The binder, an antibody Fv, covers an exposed helix of a Sphingomonas DUF5678 domain-containing protein, along with an adjoining loop, part of a strand and the C-terminal tail. This surface mixes acidic side chains with glycines and nonpolar patches.

Target sequence: MDALQEEIDRNFDSFQRVVHQFLPARKGQWALLRHGDVTSFYPTAGEAEGAGMDAYKDDIFSIQEVTEEVVDLGFFSHVVA

Starting design: VH: QVQLQESGPGLVKPSETLSLTCTVSGFSVISYWNHWVRQAPGKGLEWLGVIFSNGNTNYNTPFTSRLTISVDTSKNQFSLKLSSVTAADTAVYYCARSLATTFDHWGQGTLVTVSS VL: EIVLTQSPDFQSVTPKEKVTITCRASQSIGTDLHWYQQKPDQSPKLLIKHAKHLQSGIPSRFSGSGSGTDFTLTINSLEAEDAATYYCQQDNEGLVTFGQGTKLEIK

This is the structural model for those sequences.
């Protein structure tokens, strides 16, 4: 596991603790996450990914869908770097 | 290091089911979106479908009736089944992962020939 | 379905030349357009992501631009190793298409 995987894992854990604050208003949106913090939301995964690449030149970030489905990392949530 | 490797039979008879497995290492299969892409000899890239980290799938329209993509998280693998194959399904098959919309790592590809 | 149309289909090029390849989308895709290089008997390799961002490890002679429907890949000083087929790609909410490809050969 490298720095990106550590970032993904940190962001996932942090977002699970706060995701309820964004429901139901942002259900289905994509959060951009950096260093454990939600920075912004986008309608699509592609827009969130592009925004992350614009903002973070080291490519160390992740995106995650805003959803009620609490995840055990099986089939219920998406984590993307 | 990130690696994807396709495996499966290189020869399939017409009307049978083409079955391939992609074994991934250096990342968890559930942390990324995972795709199948093929390339007929001398032709361009053709996207077949994706399995998302939540287990949902999207398939390219021509393949919706014949294609199944699935994941085995315990083996860190995802797979392809394409039923009722013909000679037109002869191609190099690639597995690939995406961050969201970009395919940053690809397997080597495996040639599957559909022939009697 | 979003159709990506590349131009030209084929180009014979001289080393050191500037080479431009275009990709046109059938509808606006913002900046969600990516470029790949494929050399003979190899897997595709990501070059440019989200229209303009160079992938790590790709030489700086490659650049990308565009938004909406019109996108360009530029090789500023072609090298012999750049002889390959180039593809553009988009992803619309999990439905992916590729352009038909642009083959570059060395004169």
């Amino acid at each position: 596991m490298d720095a990106l995987q550590e970032e993904i894992d940190r962001n996932f854990d942090s977002f699970q603790r706060v995701v309820h604050q964004f429901l139901p208003a942002r259900k289905g949106q994509w959060a951009l996450l950096r260093h454990g913090d939600v920075t912004s939301f986008y309608p699509t995964a592609g827009e969130a990914e592009g925004a992350g690449m614009d903002a973070y030149k080291d490519d160390i970030f992740s995106i995650q869908e805003v959803t009620e489905e609490v995840v055990d990392l099986g089939f219920f949530s998406h984590v993307v770097a | 290091q990130v690696q994807l490797q396709e495996s499966g039979p290189g020869l399939v008879k017409p009307s049978e089911t083409l079955s391939l497995t992609c074994t991934v290492s250096g990342f968890s299969v559930i942390s990324y979106w995972n795709h199948w892409v093929r390339q007929a000899p001398g032709k361009g890239l053709e996207w077949l479908g994706v399995i998302f980290s939540n287990g949902n799938t999207n398939y390219n329209t021509p393949f919706t009736s014949r294609l199944t993509i699935s994941v085995d998280t315990s083996k860190n693998q995802f797979s392809l089944k394409l039923s009722s194959v013909t000679a037109a399904d002869t191609a190099v098959y690639y597995c690939a992962r995406s961050l969201a919309t970009t395919f940053d790592h690809w397997g080597q590809g495996t040639l599957v020939t559909v022939s009697s | 379905e979003i159709v990506l149309t590349q131009s030209p289909d084929f180009q014979s090029v001289t080393p050191k030349e500037k080479v431009t390849i275009t990709c046109r989308a059938s509808q606006s895709i913002g900046t969600d357009l990516h470029w790949y290089q494929q050399k003979p008997d190899q897997s595709p390799k990501l070059l440019i992501k989200h229209a303009k961002h160079l992938q790590s490890g790709i030489p700086s002679r490659f650049s990308g631009s565009g938004s909406g429907t019109d996108f360009t890949l530029t090789i500023n000083s072609l090298e012999a190793e750049d002889a390959a087929t180039y593809y553009c790609q988009q992803d619309n909410e999990g439905l992916v298409t590729f352009g038909q490809g642009t083959k570059l050969e060395i004169k």

All structures and binding outcomes described here come from computation, and none from measurement. Residues are numbered sequentially along each chain, and those without a VH or VL label belong to the target. Each mutant is made from, and compared with, the current lead, initially the starting design.

If VL H53K is made, binding is predicted to be poorer. The CDR-L2 histidine rests against target M53 and D54 and hydrogen-bonds to D54, whereas the mutant cannot be placed reliably. Lysine could in principle pair with the aspartate, but the compact ring appears to fit better, and it stays.

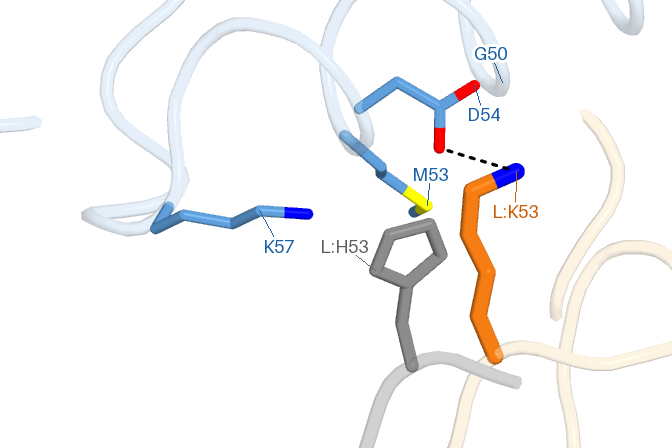
VL H53K, with the old side chain in gray, the new one in orange and target G50, M53, D54 and K57 in blue. Here and below, any dashes link polar atoms that lie close in one sampled model; the discussion ignores those that don't recur across predictions.

Compared with the current lead, VH L99N is predicted to bind worse and is set aside. The CDR-H3 leucine contacts A81 at the target's C-terminus, and no dependable binding mode emerges with asparagine. The side chains are similar in size, which suggests that nonpolar character matters here.

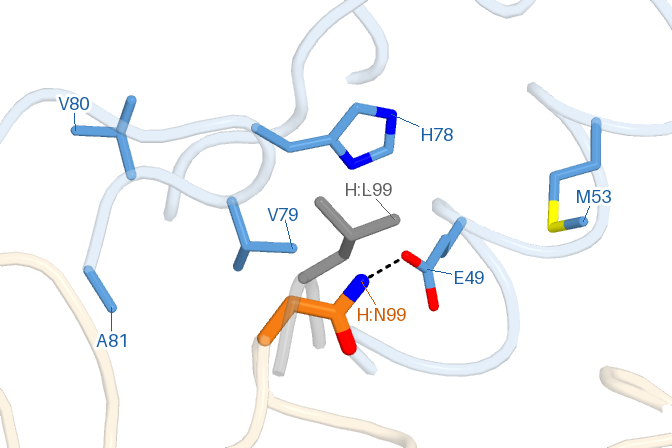
VH L99N with target E49, M53 and H78 to A81.

For VH N54S, the computed effect on binding is unfavorable. The CDR-H2 asparagine lies against target F75, while the serine mutant has an uncertain orientation. The smaller side chain may offer the aromatic ring too little surface, and asparagine is retained.

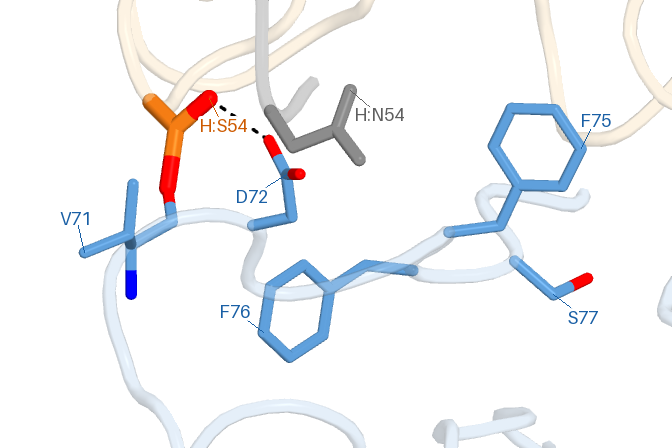
VH N54S with target V71, D72, F75, F76 and S77.

The mutation VL K49V hurts predicted binding and is dropped. This framework lysine leans on target M53 and forms a salt bridge with D59. Valine has neither its reach nor its charge, a plausible reason why the mutant yields no well-defined complex.

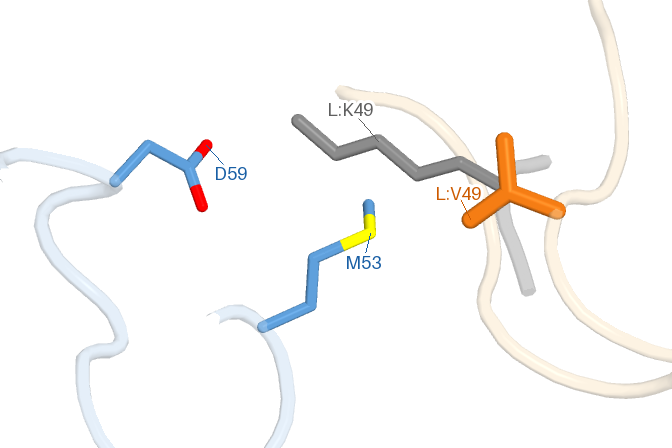
VL K49V with target M53 and D59.

Owing to VH S31R, the modelled complex strengthens, and this mutant becomes the current lead. The CDR-H1 serine only grazes target Q5, whereas arginine lies along I8 and F12 and forms salt bridges with D9 and D72. The binder also shifts, and VH A100 meets target I63. Arginine seems to suit a site where nonpolar surface adjoins acidic groups, matching the former with its stem and the latter with its tip.

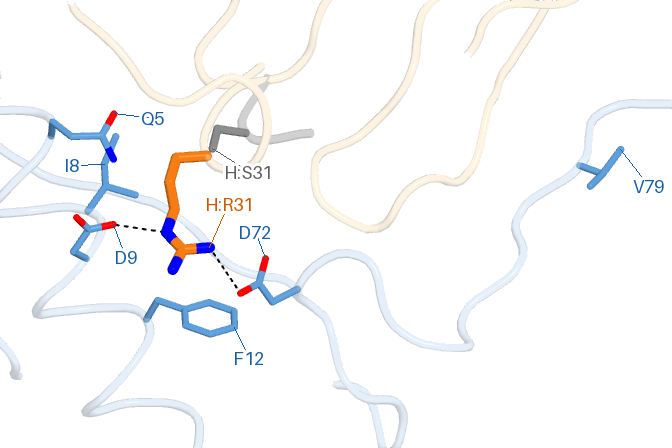
VH S31R with target Q5, I8, D9, F12, D72 and V79.

With VH N54M, binding is expected to be much poorer, so the current lead stands. The asparagine now sits against target V71, and the methionine mutant has no trustworthy placement. A long, flexible side chain may be hard to accommodate beside this loop.

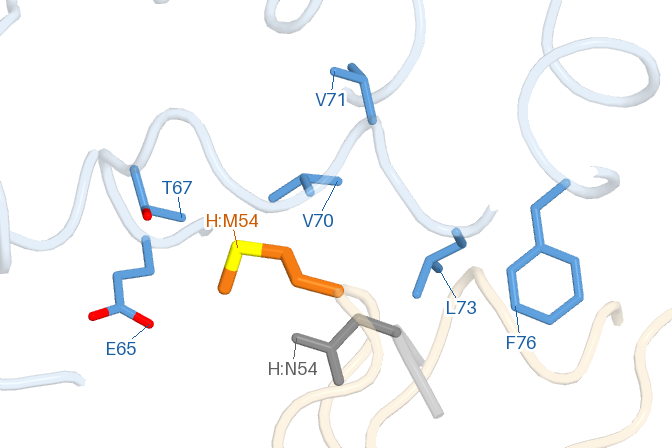
VH N54M with target E65, T67, V70, V71, L73 and F76.

Set against the current lead, VL D32Y is judged far worse in predicted binding and is discarded. The CDR-L1 aspartate contacts target G46, where the lack of a side chain allows a close approach to the helix. The mutant's position is unresolved, but tyrosine is probably too bulky for that space.

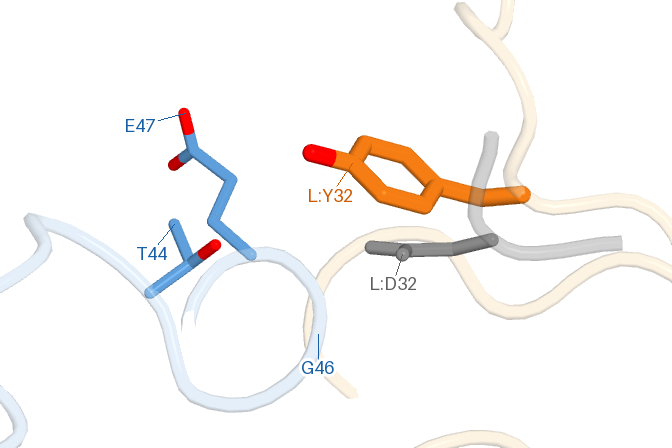
VL D32Y with target T44, G46 and E47.

The predicted effect of VH S28N is neutral, and serine is kept. A backbone hydrogen bond links this CDR-H1 position to target Q5, while asparagine makes no persistent contact. That bond apparently contributes little.

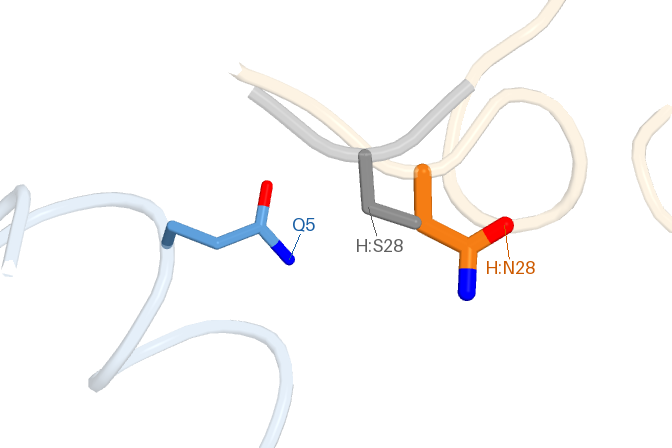
VH S28N with target Q5.

Introducing VH T101K greatly harms computed binding. The CDR-H3 threonine hydrogen-bonds to target E49 through both backbone and side chain, and the lysine mutant finds no reliable arrangement. Although lysine complements the glutamate in charge, the site seems to depend on a short, precisely placed hydroxyl. Threonine remains.

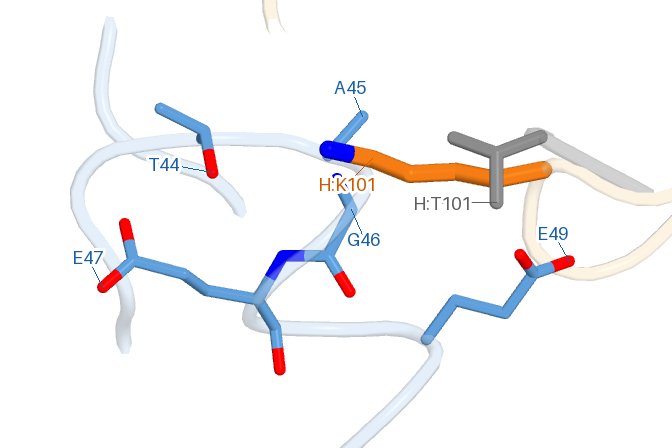
VH T101K laid onto the earlier design's pose, with target T44, A45, G46, E47 and E49.

With VH T102F, the complex is predicted to strengthen, and the mutation is carried forward. The CDR-H3 threonine scarcely reaches target E49 and M53, but phenylalanine presses against both. Contacts of VH A100 with I63 and of VL H50 with G46 disappear. Covering the methionine and the glutamate's aliphatic stem with a ring presumably outweighs those losses.

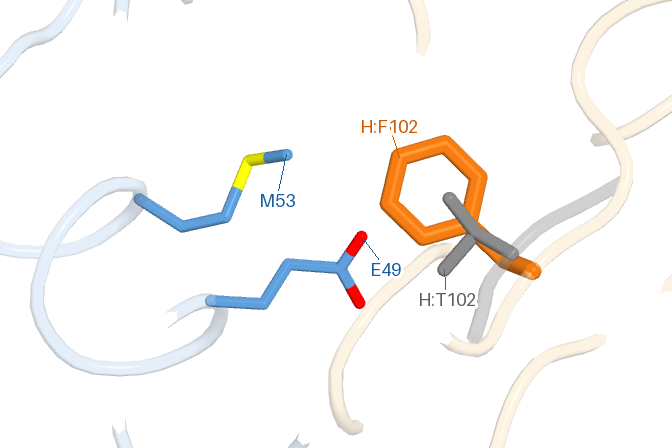
VH T102F with target E49 and M53.

If VL H53P is made, predicted binding falls sharply, and the mutant is rejected. Proline still touches target M53 but lacks the histidine's hydrogen bond to D54. Elsewhere, VH F102 loses contact with M53, and VH N54 gains a hydrogen bond to E69. A looser hold on the helix, perhaps compounded by proline's constrained backbone, is the likely cause.

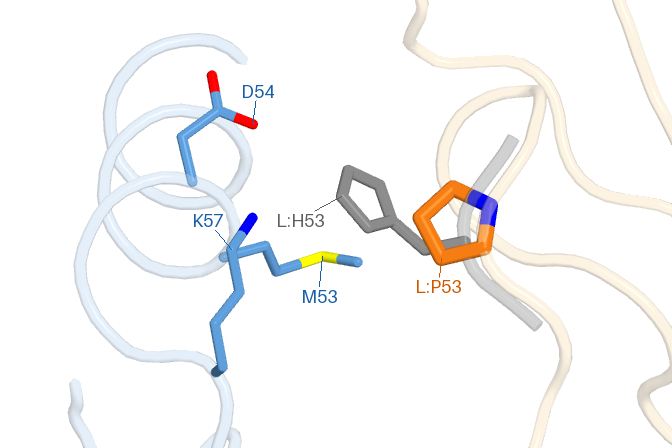
VL H53P with target M53, D54 and K57.

Relative to the current lead, VH G55W is equivalent in modelled binding and is not adopted. The CDR-H2 glycine brushes target L73, and tryptophan makes similarly glancing contact with H78, suggesting that the large ring goes mostly unused. Added contacts of VH R31 with Q5 and VL H50 with G46 bring no evident benefit.

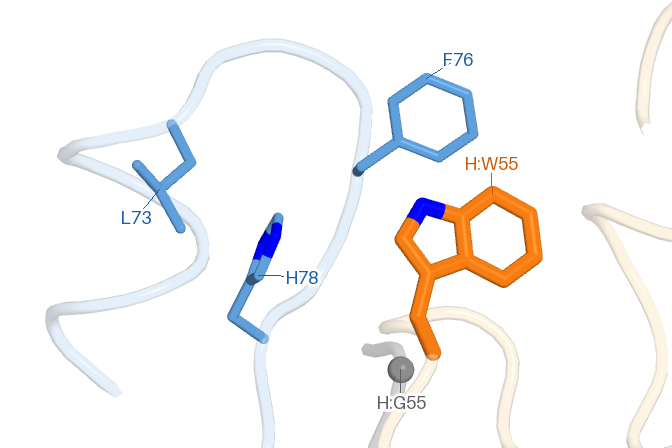
VH G55W with target L73, F76 and H78.

For VL H53R, the binding prediction is unfavorable, and histidine again stays. Arginine preserves the contact with target M53, lies against D54 and replaces the hydrogen bond to it with a salt bridge. These contacts do not explain the decline. Together with the lysine and proline mutants, the result suggests a preference for histidine's flat, polar ring.

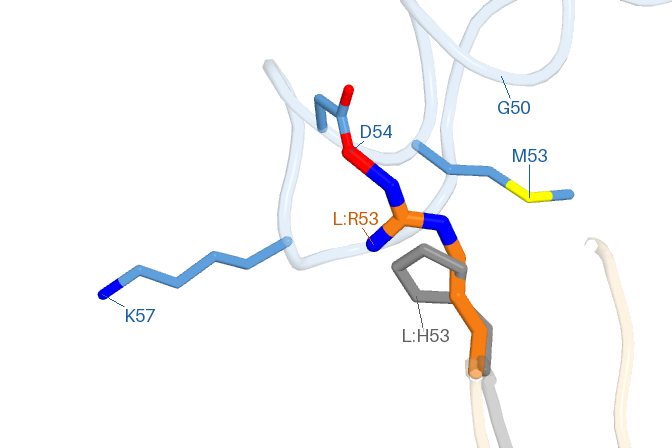
VL H53R with target G50, M53, D54 and K57.

The mutation VH Y32F helps predicted binding and joins the current lead. Either ring at this CDR-H1 position rests on target L4 and I8. The new contacts arise nearby: VH V2 meets D2, VH R97 forms a salt bridge with D2, and VH R31 touches Q5. Removing the hydroxyl may let the ring settle better on the nonpolar patch, drawing its neighbours toward the target's N-terminus.

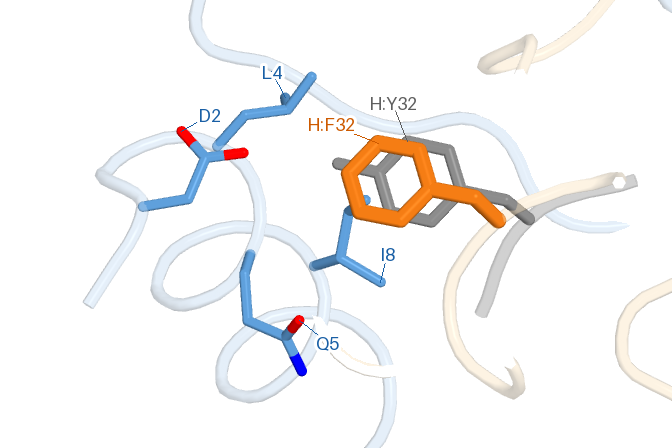
VH Y32F with target D2, L4, Q5 and I8.

After VH G26K, the modelled complex is about as stable as before, and glycine is retained. Both residues only skim target D2 from the edge of CDR-H1. Lysine forms no salt bridge, so merely placing a positive charge near an acid seems insufficient.

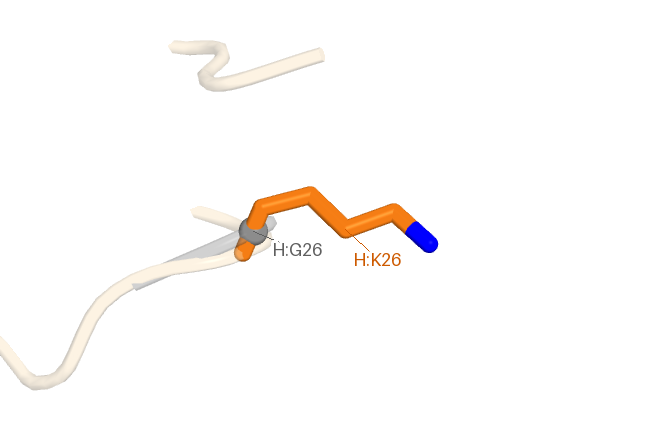
VH G26K, with no target residue close enough to be drawn.

With VL E93Q, binding is expected to be comparable, and the current lead is unchanged. The CDR-L3 glutamate is in marginal contact with target T44, and glutamine has no lasting partner. Charge appears to matter little at this peripheral position.

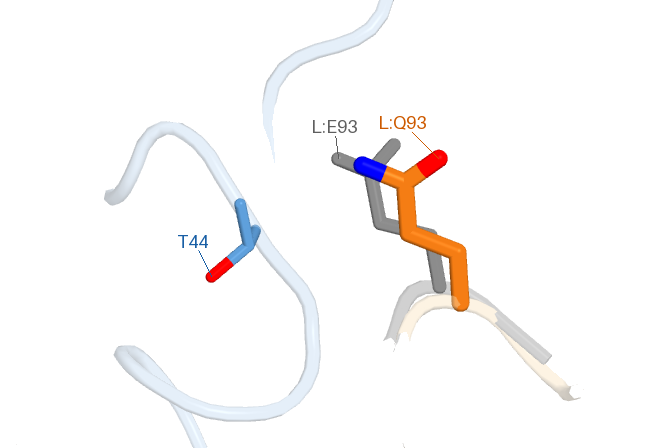
VL E93Q with target T44.

Compared with the current lead, VH N54T is predicted to bind equally well and is not taken up. In this background the asparagine only grazes target V71 and L73, while threonine rests on V71. Threonine may be tolerated because it is closer to asparagine in size than serine or methionine is, although those mutants come from earlier leads.

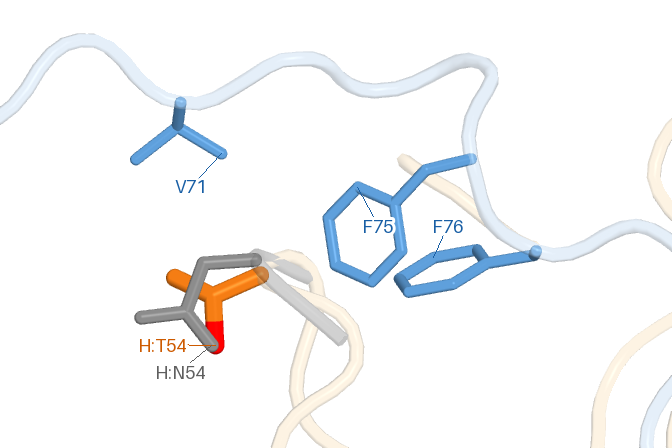
VH N54T with target V71, F75 and F76.

The best design overall is VH S31R+Y32F+T102F with an unchanged VL. It has a confidently modelled interface and is predicted to bind far better than the starting design.

Final design: VH: QVQLQESGPGLVKPSETLSLTCTVSGFSVIRFWNHWVRQAPGKGLEWLGVIFSNGNTNYNTPFTSRLTISVDTSKNQFSLKLSSVTAADTAVYYCARSLATFFDHWGQGTLVTVSS VL: EIVLTQSPDFQSVTPKEKVTITCRASQSIGTDLHWYQQKPDQSPKLLIKHAKHLQSGIPSRFSGSGSGTDFTLTINSLEAEDAATYYCQQDNEGLVTFGQGTKLEIK

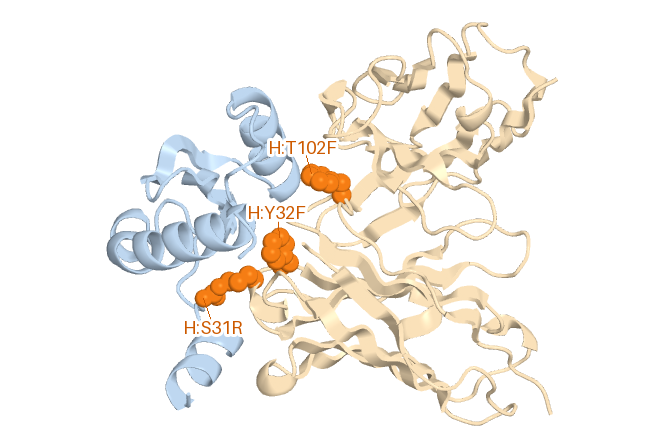
The whole final complex, with the target in pale blue, the binder in pale orange and side chains that differ from the start as orange spheres.

The predictions favor a binder that engages both the target's N-terminal helix and the helix bearing E49 and M53. On the first, they favor arginine at VH 31, lying along I8 and pairing with D9 and loop residue D72, and phenylalanine at VH 32 over L4 and I8. The nonpolar VH L99 also contacts I8 in the final model, and VH R97 pairs with D2. On the second, they favor a small hydrogen-bonding threonine at VH 101 for E49, an aromatic ring at VH 102 over E49 and M53, and histidine at VL 53 for M53 and D54. VL H50 adds a hydrogen bond to E49, and the long, positive VL K49 reaches D59.

The changes to avoid, by these predictions, are bulk at VL 32 opposite G46, a polar replacement for VH L99, a short neutral one for VL K49, proline at VL 53, and serine or methionine at VH 54. Although the surface is acidic, added positive charge appears to help only where the side chain also fits: it improves predicted binding at VH 31, makes no clear difference at VH 26, and worsens it at VH 101 and VL 53.